The starting design is a 70-residue helical minibinder that rests its second and third helices against a c-type cytochrome from Chengkuizengella.

Target: MSKMKKVFIIISLITIFTTACGDNNNVSEENQTSTAVDKNSPAYEIYQQNGCISCHGTDLEGKMGSLTNLQDVGARLNEDEIKNTLLNGKTGTVMPAYGESLSEEDIDTLTSWLSENQ

Starting binder: STITRIATGIVAVARSGDLEDALRLLKGSLEDRIKLKKEGRTEDVRIVSELRDTLVSVIQAIQAAIANHN

Here is the predicted structure of the unmutated complex.
Amino acid sequence: MSKMKKVFIIISLITIFTTACGDNNNVSEENQTSTAVDKNSPAYEIYQQNGCISCHGTDLEGKMGSLTNLQDVGARLNEDEIKNTLLNGKTGTVMPAYGESLSEEDIDTLTSWLSENQ
Amino acid sequence: STITRIATGIVAVARSGDLEDALRLLKGSLEDRIKLKKEGRTEDVRIVSELRDTLVSVIQAIQAAIANHN
């Protein structure tokens, strides 16, 4: 399959999405498996207001494959590792550094919340 | 400008289908949004956020095309 065919398909998808765009408030589907996401928590508000949903999803499911899934991140990373990722980003990935844009309090709030996701 | 660069980049990666370039553009746009938000540039943050959402959709389409090809 040629590179040009991939581009043609992608352009068609973009056109459709621009026509249907307009809904930034996808509160909730249930994802009743392991973790119910509390969308009223202070941590979720920080998560939403800083645009994390665009890559990590409304329910932490990850929008760009398993690398962006946060539903079990506390089982894979301890609190220090989560905090370091938020502060400094993750080398070799698209995850940016938030240490200079988020307060230390907000970073700690996100870290505790994410560490609970097992 | 920042917005023009991101928009032009989205068209370019959509045409090329180059996932690495698309991910690099995404990282830059996330960093740009952080800077604009710190500067209190609310309208620019809003526009960049819409471009970012479009770029994520482009990336998902590229990933799907790669998976289908393999």

Helix 2 lays L23, L26, K27, L30 and I34 across the target's M64, V94, P96 and Y98. Helix 3 flanks M64 with V56 and I59 and hydrogen-bonds to the target's S54 and the backbone of K63 and M64. All structures and binding effects here come from computation, not experiment. Each mutant is compared with the parent sequence, meaning the best design up to that point.

For the binder carrying Q60E and A65H, predicted association is strongly disfavored. Q60 hydrogen-bonds to the backbone of the target's K63, while A65 has no steady partner. Glutamate cannot donate a hydrogen bond as glutamine can, which may matter, but the mutant cannot be placed reliably and neither substitution is isolated.

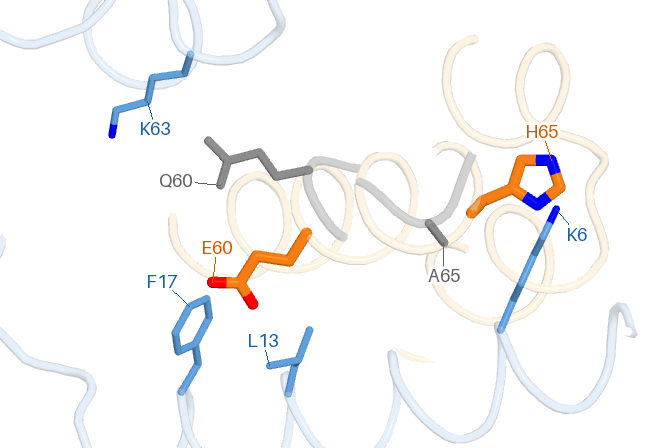
Q60E and A65H overlaid on the parent's pose near target K6, L13, F17 and K63, with old side chains gray, new ones orange and target residues blue. Throughout, dashed lines are the polar contacts of just the one model drawn; only those that persist from model to model count as bonds in the text.

After T8R and K35R, the binder is predicted to bind tighter. Neither position holds a steady target contact before or after. The binder settles differently, but the contacts do not explain the gain. Both substitutions enter the parent sequence.

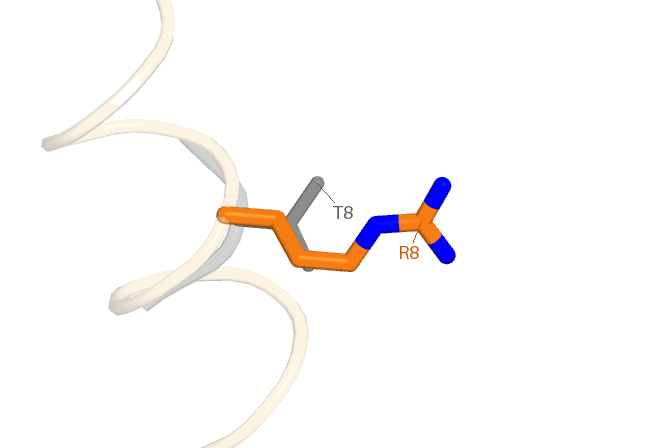
T8R, with no target residue near enough to draw.

Engineered into the parent sequence, R52I greatly tightens modelled binding and is kept. R52 lies against the target's S54 and hydrogen-bonds to it, whereas isoleucine only grazes it. Meanwhile, the binder's R33 gains contact with target G51, including a backbone hydrogen bond. Removing one long, positive side chain plausibly lets another settle into a better spot.

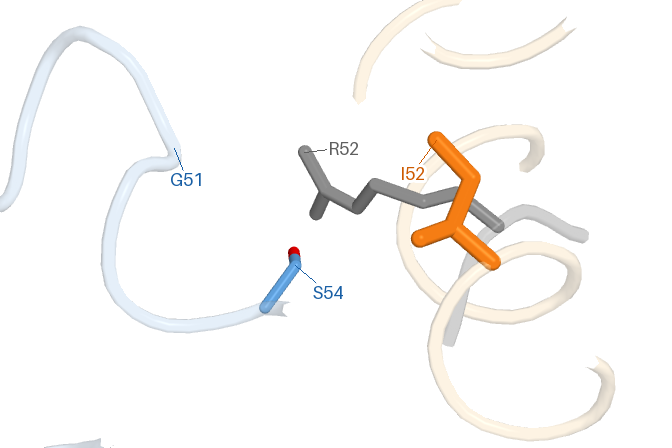
R52I beside target G51 and S54.

With K27P, predicted association is much less favorable. Proline still meets the target's V94 but loses lysine's hydrogen bond to the T93 backbone. The binder moves, separating L23 from V94 and Q63 from the target's M64 backbone. Proline probably also distorts helix 2.

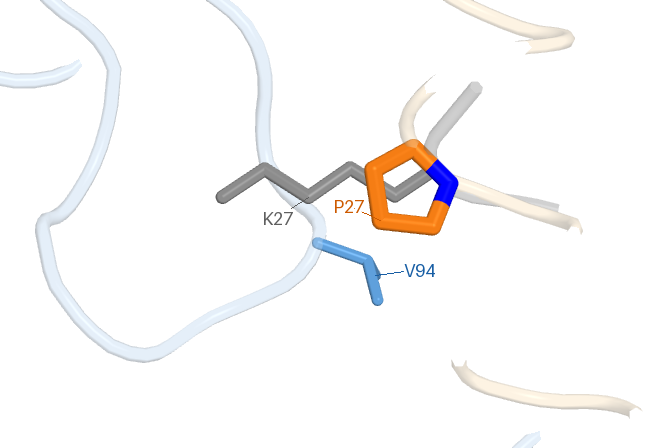
K27P near target V94, with the old binder overlaid on the new pose.

After L30A, I34L and V56A, the binder is expected to bind far more loosely. In the parent, L30 covers the target's C55 and P96, I34 covers P96 and Y98, and V56 meets K63 and M64. No dependable binding arrangement emerges. The alanines presumably strip away too much nonpolar surface, though the substitutions cannot be judged separately.

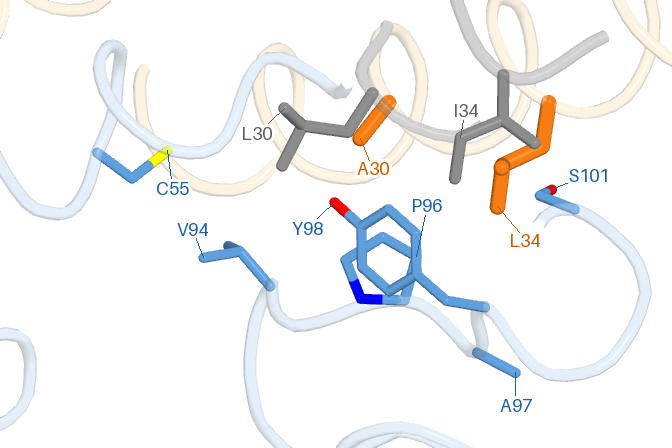
I34L and L30A among target C55, V94, P96, A97, Y98 and S101.

Introducing L23F, R33I and I52V sharply loosens predicted binding. The parent's L23 rests on target V94, I52 skims S54, and R33 hydrogen-bonds to both S54 and the G51 backbone. Isoleucine cannot make those bonds, so R33I is a natural suspect, but this is a triple mutant whose placement is uncertain.

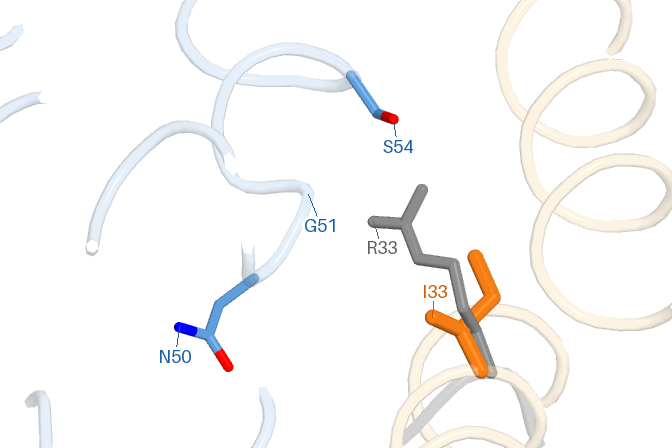
R33I overlaid on the parent's pose near target N50, G51 and S54.

For the mutant with K38S, V56D and Q63M, computed association is heavily disfavored, and its position on the target is unresolved. The substitutions shorten the lysine that reaches target S101, put a charge where valine meets K63 and M64, and remove the amide that bonds to the M64 backbone. Burying aspartate beside methionine could be especially costly.

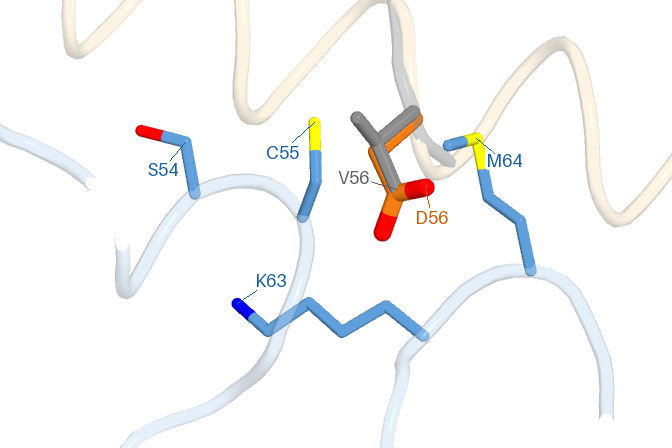
V56D overlaid on the parent's pose near target S54, C55, K63 and M64.

After V56L alone, predicted binding is much looser. Leucine contacts the target's C55 and M64 instead of K63 and M64. The binder repositions, and both I59 and Q63 lose their hold on M64. Hydrophobicity is evidently not enough here, and the longer side chain may wedge helix 3 away.

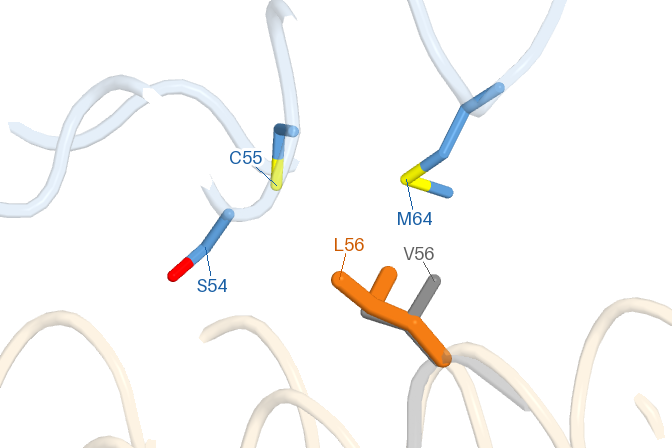
V56L near target S54, C55 and M64, with the old binder overlaid on the new pose.

In the parent sequence, I59V roughly preserves modelled binding. Valine still touches the target's M64 as the binder adjusts, suggesting that isoleucine's extra carbon is dispensable. With no gain, the parent keeps I59.

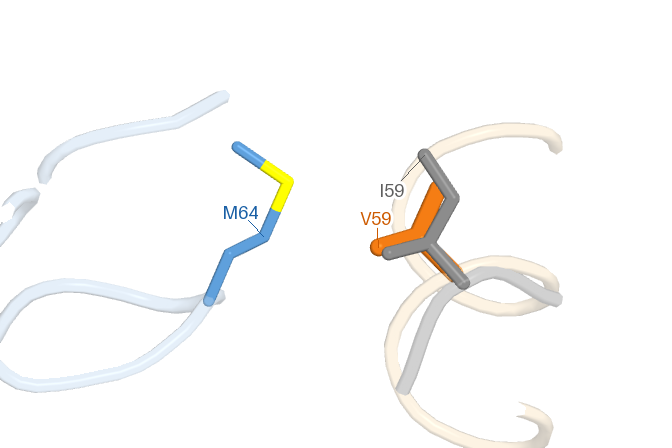
I59V beside target M64.

With D53N, predicted association is on par with the parent. Aspartate only brushes the target's S54, while asparagine hydrogen-bonds to it in an altered pose. An added bond may do little more than replace one to water, and D53 stays.

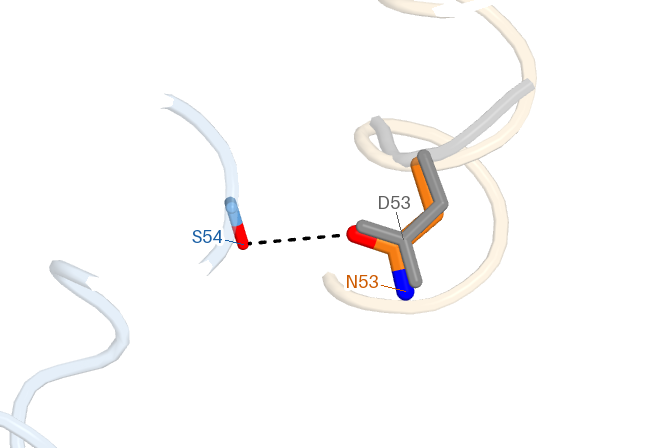
D53N beside target S54.

After L23F, I34V and Q63E, the binder is expected to bind more loosely. F23 keeps the target's V94 and V34 keeps P96 and Y98, but E63 gives up the M64 backbone bond. As the binder moves, L30 picks up V94, while K38 leaves S101, V56 leaves K63 and I59 leaves M64. The loss may therefore be spread across the interface.

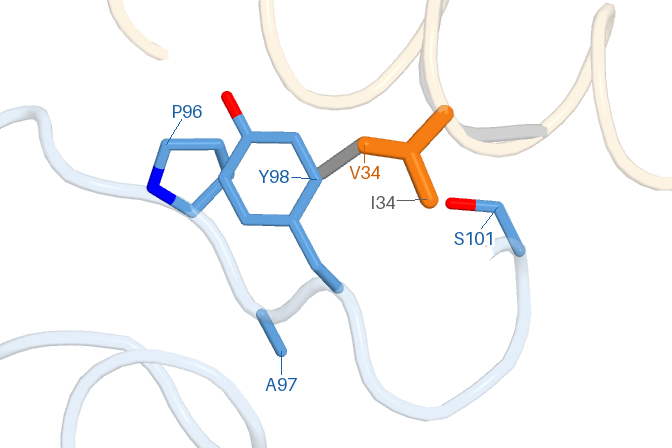
I34V near target P96, A97, Y98 and S101, with the old binder overlaid on the new pose.

Built into the parent sequence, I34W greatly loosens computed binding. Tryptophan abandons the target's P96 and Y98 for S101, and the displaced binder's R33 no longer nestles against G51. The ring seems too large for the patch that isoleucine fills.

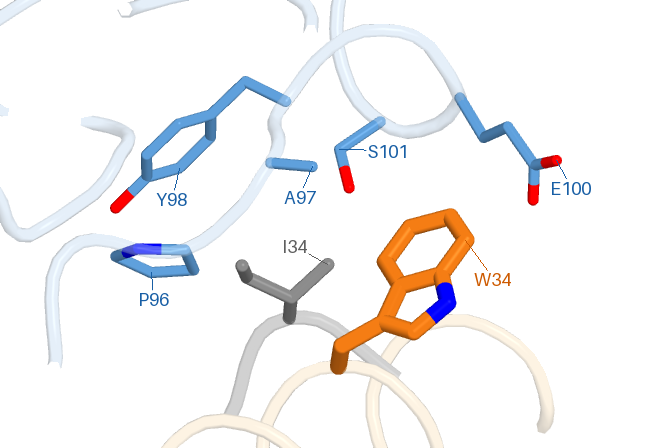
I34W among target P96, A97, Y98, E100 and S101.

For the binder carrying L23F and K27M, predicted association is disfavored. Both new side chains still reach the target's V94 in a changed pose, but methionine cannot supply lysine's bond to the T93 backbone. As with proline, that lost bond may contribute, although L23F could share the blame.

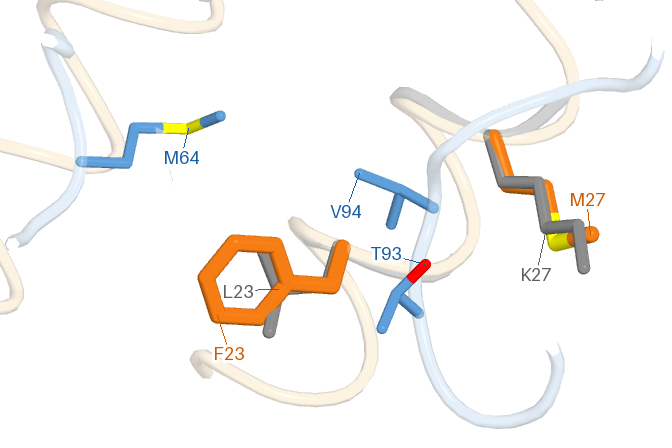
K27M and L23F near target M64, T93 and V94, with the old binder overlaid on the new pose.

After L26F and K37Q, modelled binding is far looser. F26 retains leucine's target partners C55, M64 and V94, and Q37 hydrogen-bonds to N50, where lysine only skirts Q49 and N50. However, the binder shifts, and V56 and Q63 lose their contacts with M64. The larger ring may be crowding helix 3 off that methionine.

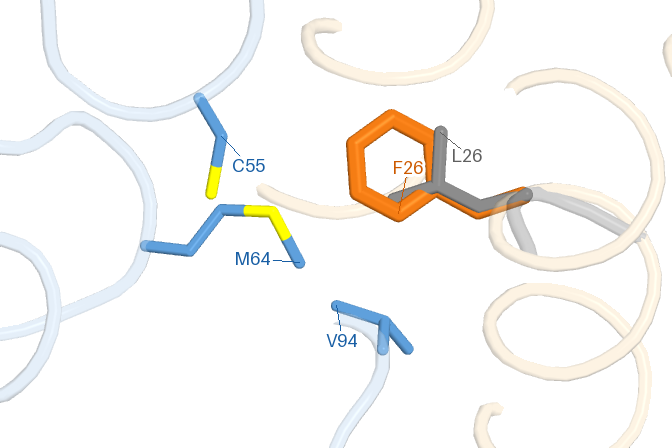
L26F near target C55, M64 and V94, with the old binder overlaid on the new pose.

Placing Q60Y in the parent sequence leaves predicted binding about the same. Tyrosine makes only glancing contact with the target's K63 and loses the backbone bond, and the binder's Q63 loses its bond to M64 as the pose changes. These bonds appear not to be essential, though nothing in the contacts shows what compensates. Q60 stays.

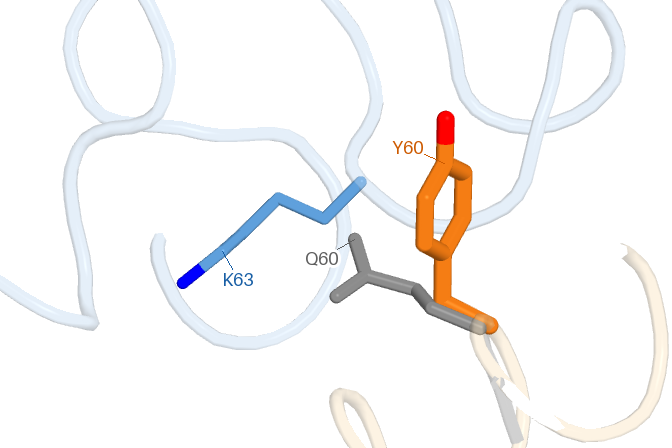
Q60Y near target K63, with the old binder overlaid on the new pose.

With D18S, K37R and I52L, computed association is favored over the parent. Position 18 is in a loop with no steady target contact either way, and L52 grazes the target's S54 just as isoleucine does. R37 turns lysine's marginal contact into firmer packing against N50. That is the visible improvement, but the credit cannot be divided, and all three are carried forward.

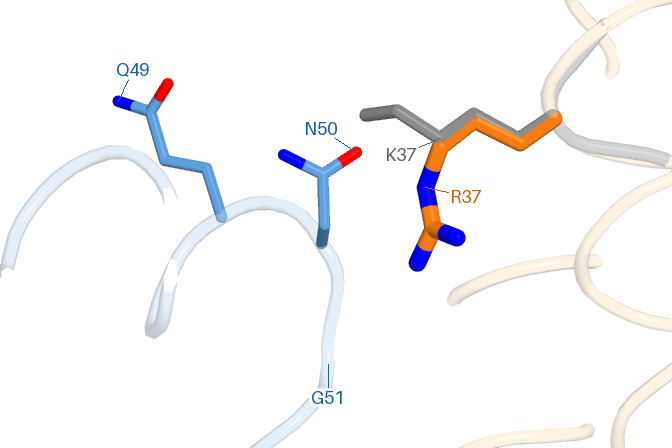
K37R near target Q49, N50 and G51, with the old binder overlaid on the new pose.

After L26F alone, the new parent is predicted to bind far more loosely. Phenylalanine again keeps the target's C55, M64 and V94, but the binder's L30 loses C55. This time the substitution is isolated, and it suggests that extra bulk at 26 disturbs the fit of neighboring side chains.

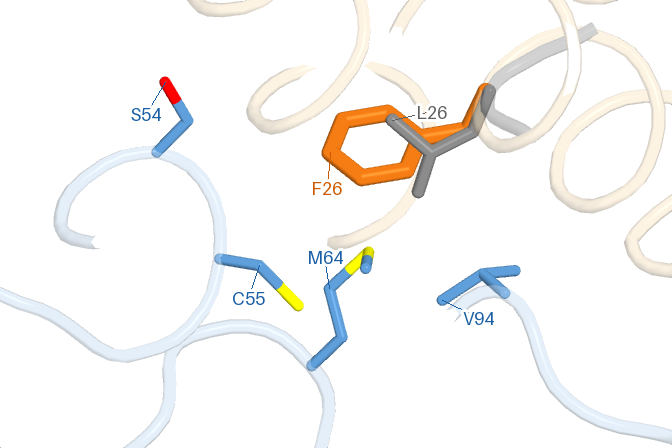
L26F among target S54, C55, M64 and V94.

The best design overall carries T8R, D18S, K35R, K37R and R52L. Its interface is modelled with confidence, and it is predicted to bind much better than the starting design.

Final binder: STITRIARGIVAVARSGSLEDALRLLKGSLEDRIRLRKEGRTEDVRIVSELLDTLVSVIQAIQAAIANHN

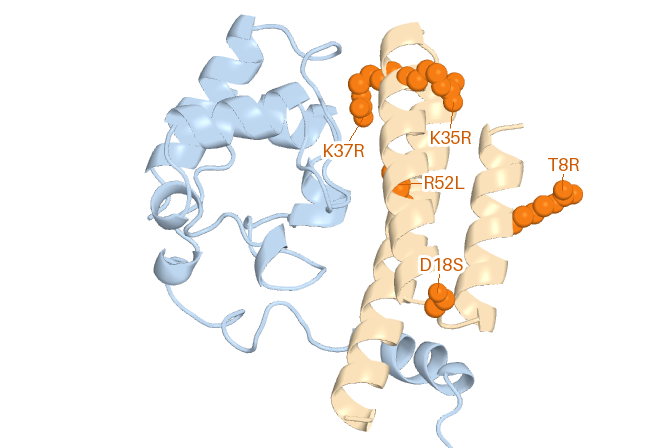
The final complex, with the target pale blue, the binder pale orange and side chains that differ from the start as orange spheres.

For this target, the predictions favor closely fitted aliphatic side chains over its C55, M64, V94, P96 and Y98. That means leucine at binder positions 23, 26 and 30, isoleucine at 34, valine at 56, and isoleucine or valine at 59. The clearest evidence is at 26, 34 and 56, where a single larger residue is very costly. The case for L23 and L30 rests on combined substitutions.

Around that core, the predictions favor long polar side chains: K27 reaching the target's T93 backbone, R33 bonding to G51 and S54, R37 against N50 and K38 against E100 and S101. Position 52 does better with isoleucine or leucine than with arginine. Positions 53 and 60 tolerate some change, and Q63 supplies a useful-looking but dispensable bond to the target's M64 backbone. The models argue against extra bulk in the core and proline within helix 2 and, less conclusively, against alanines in the core or acidic residues facing the target's K63 and M64.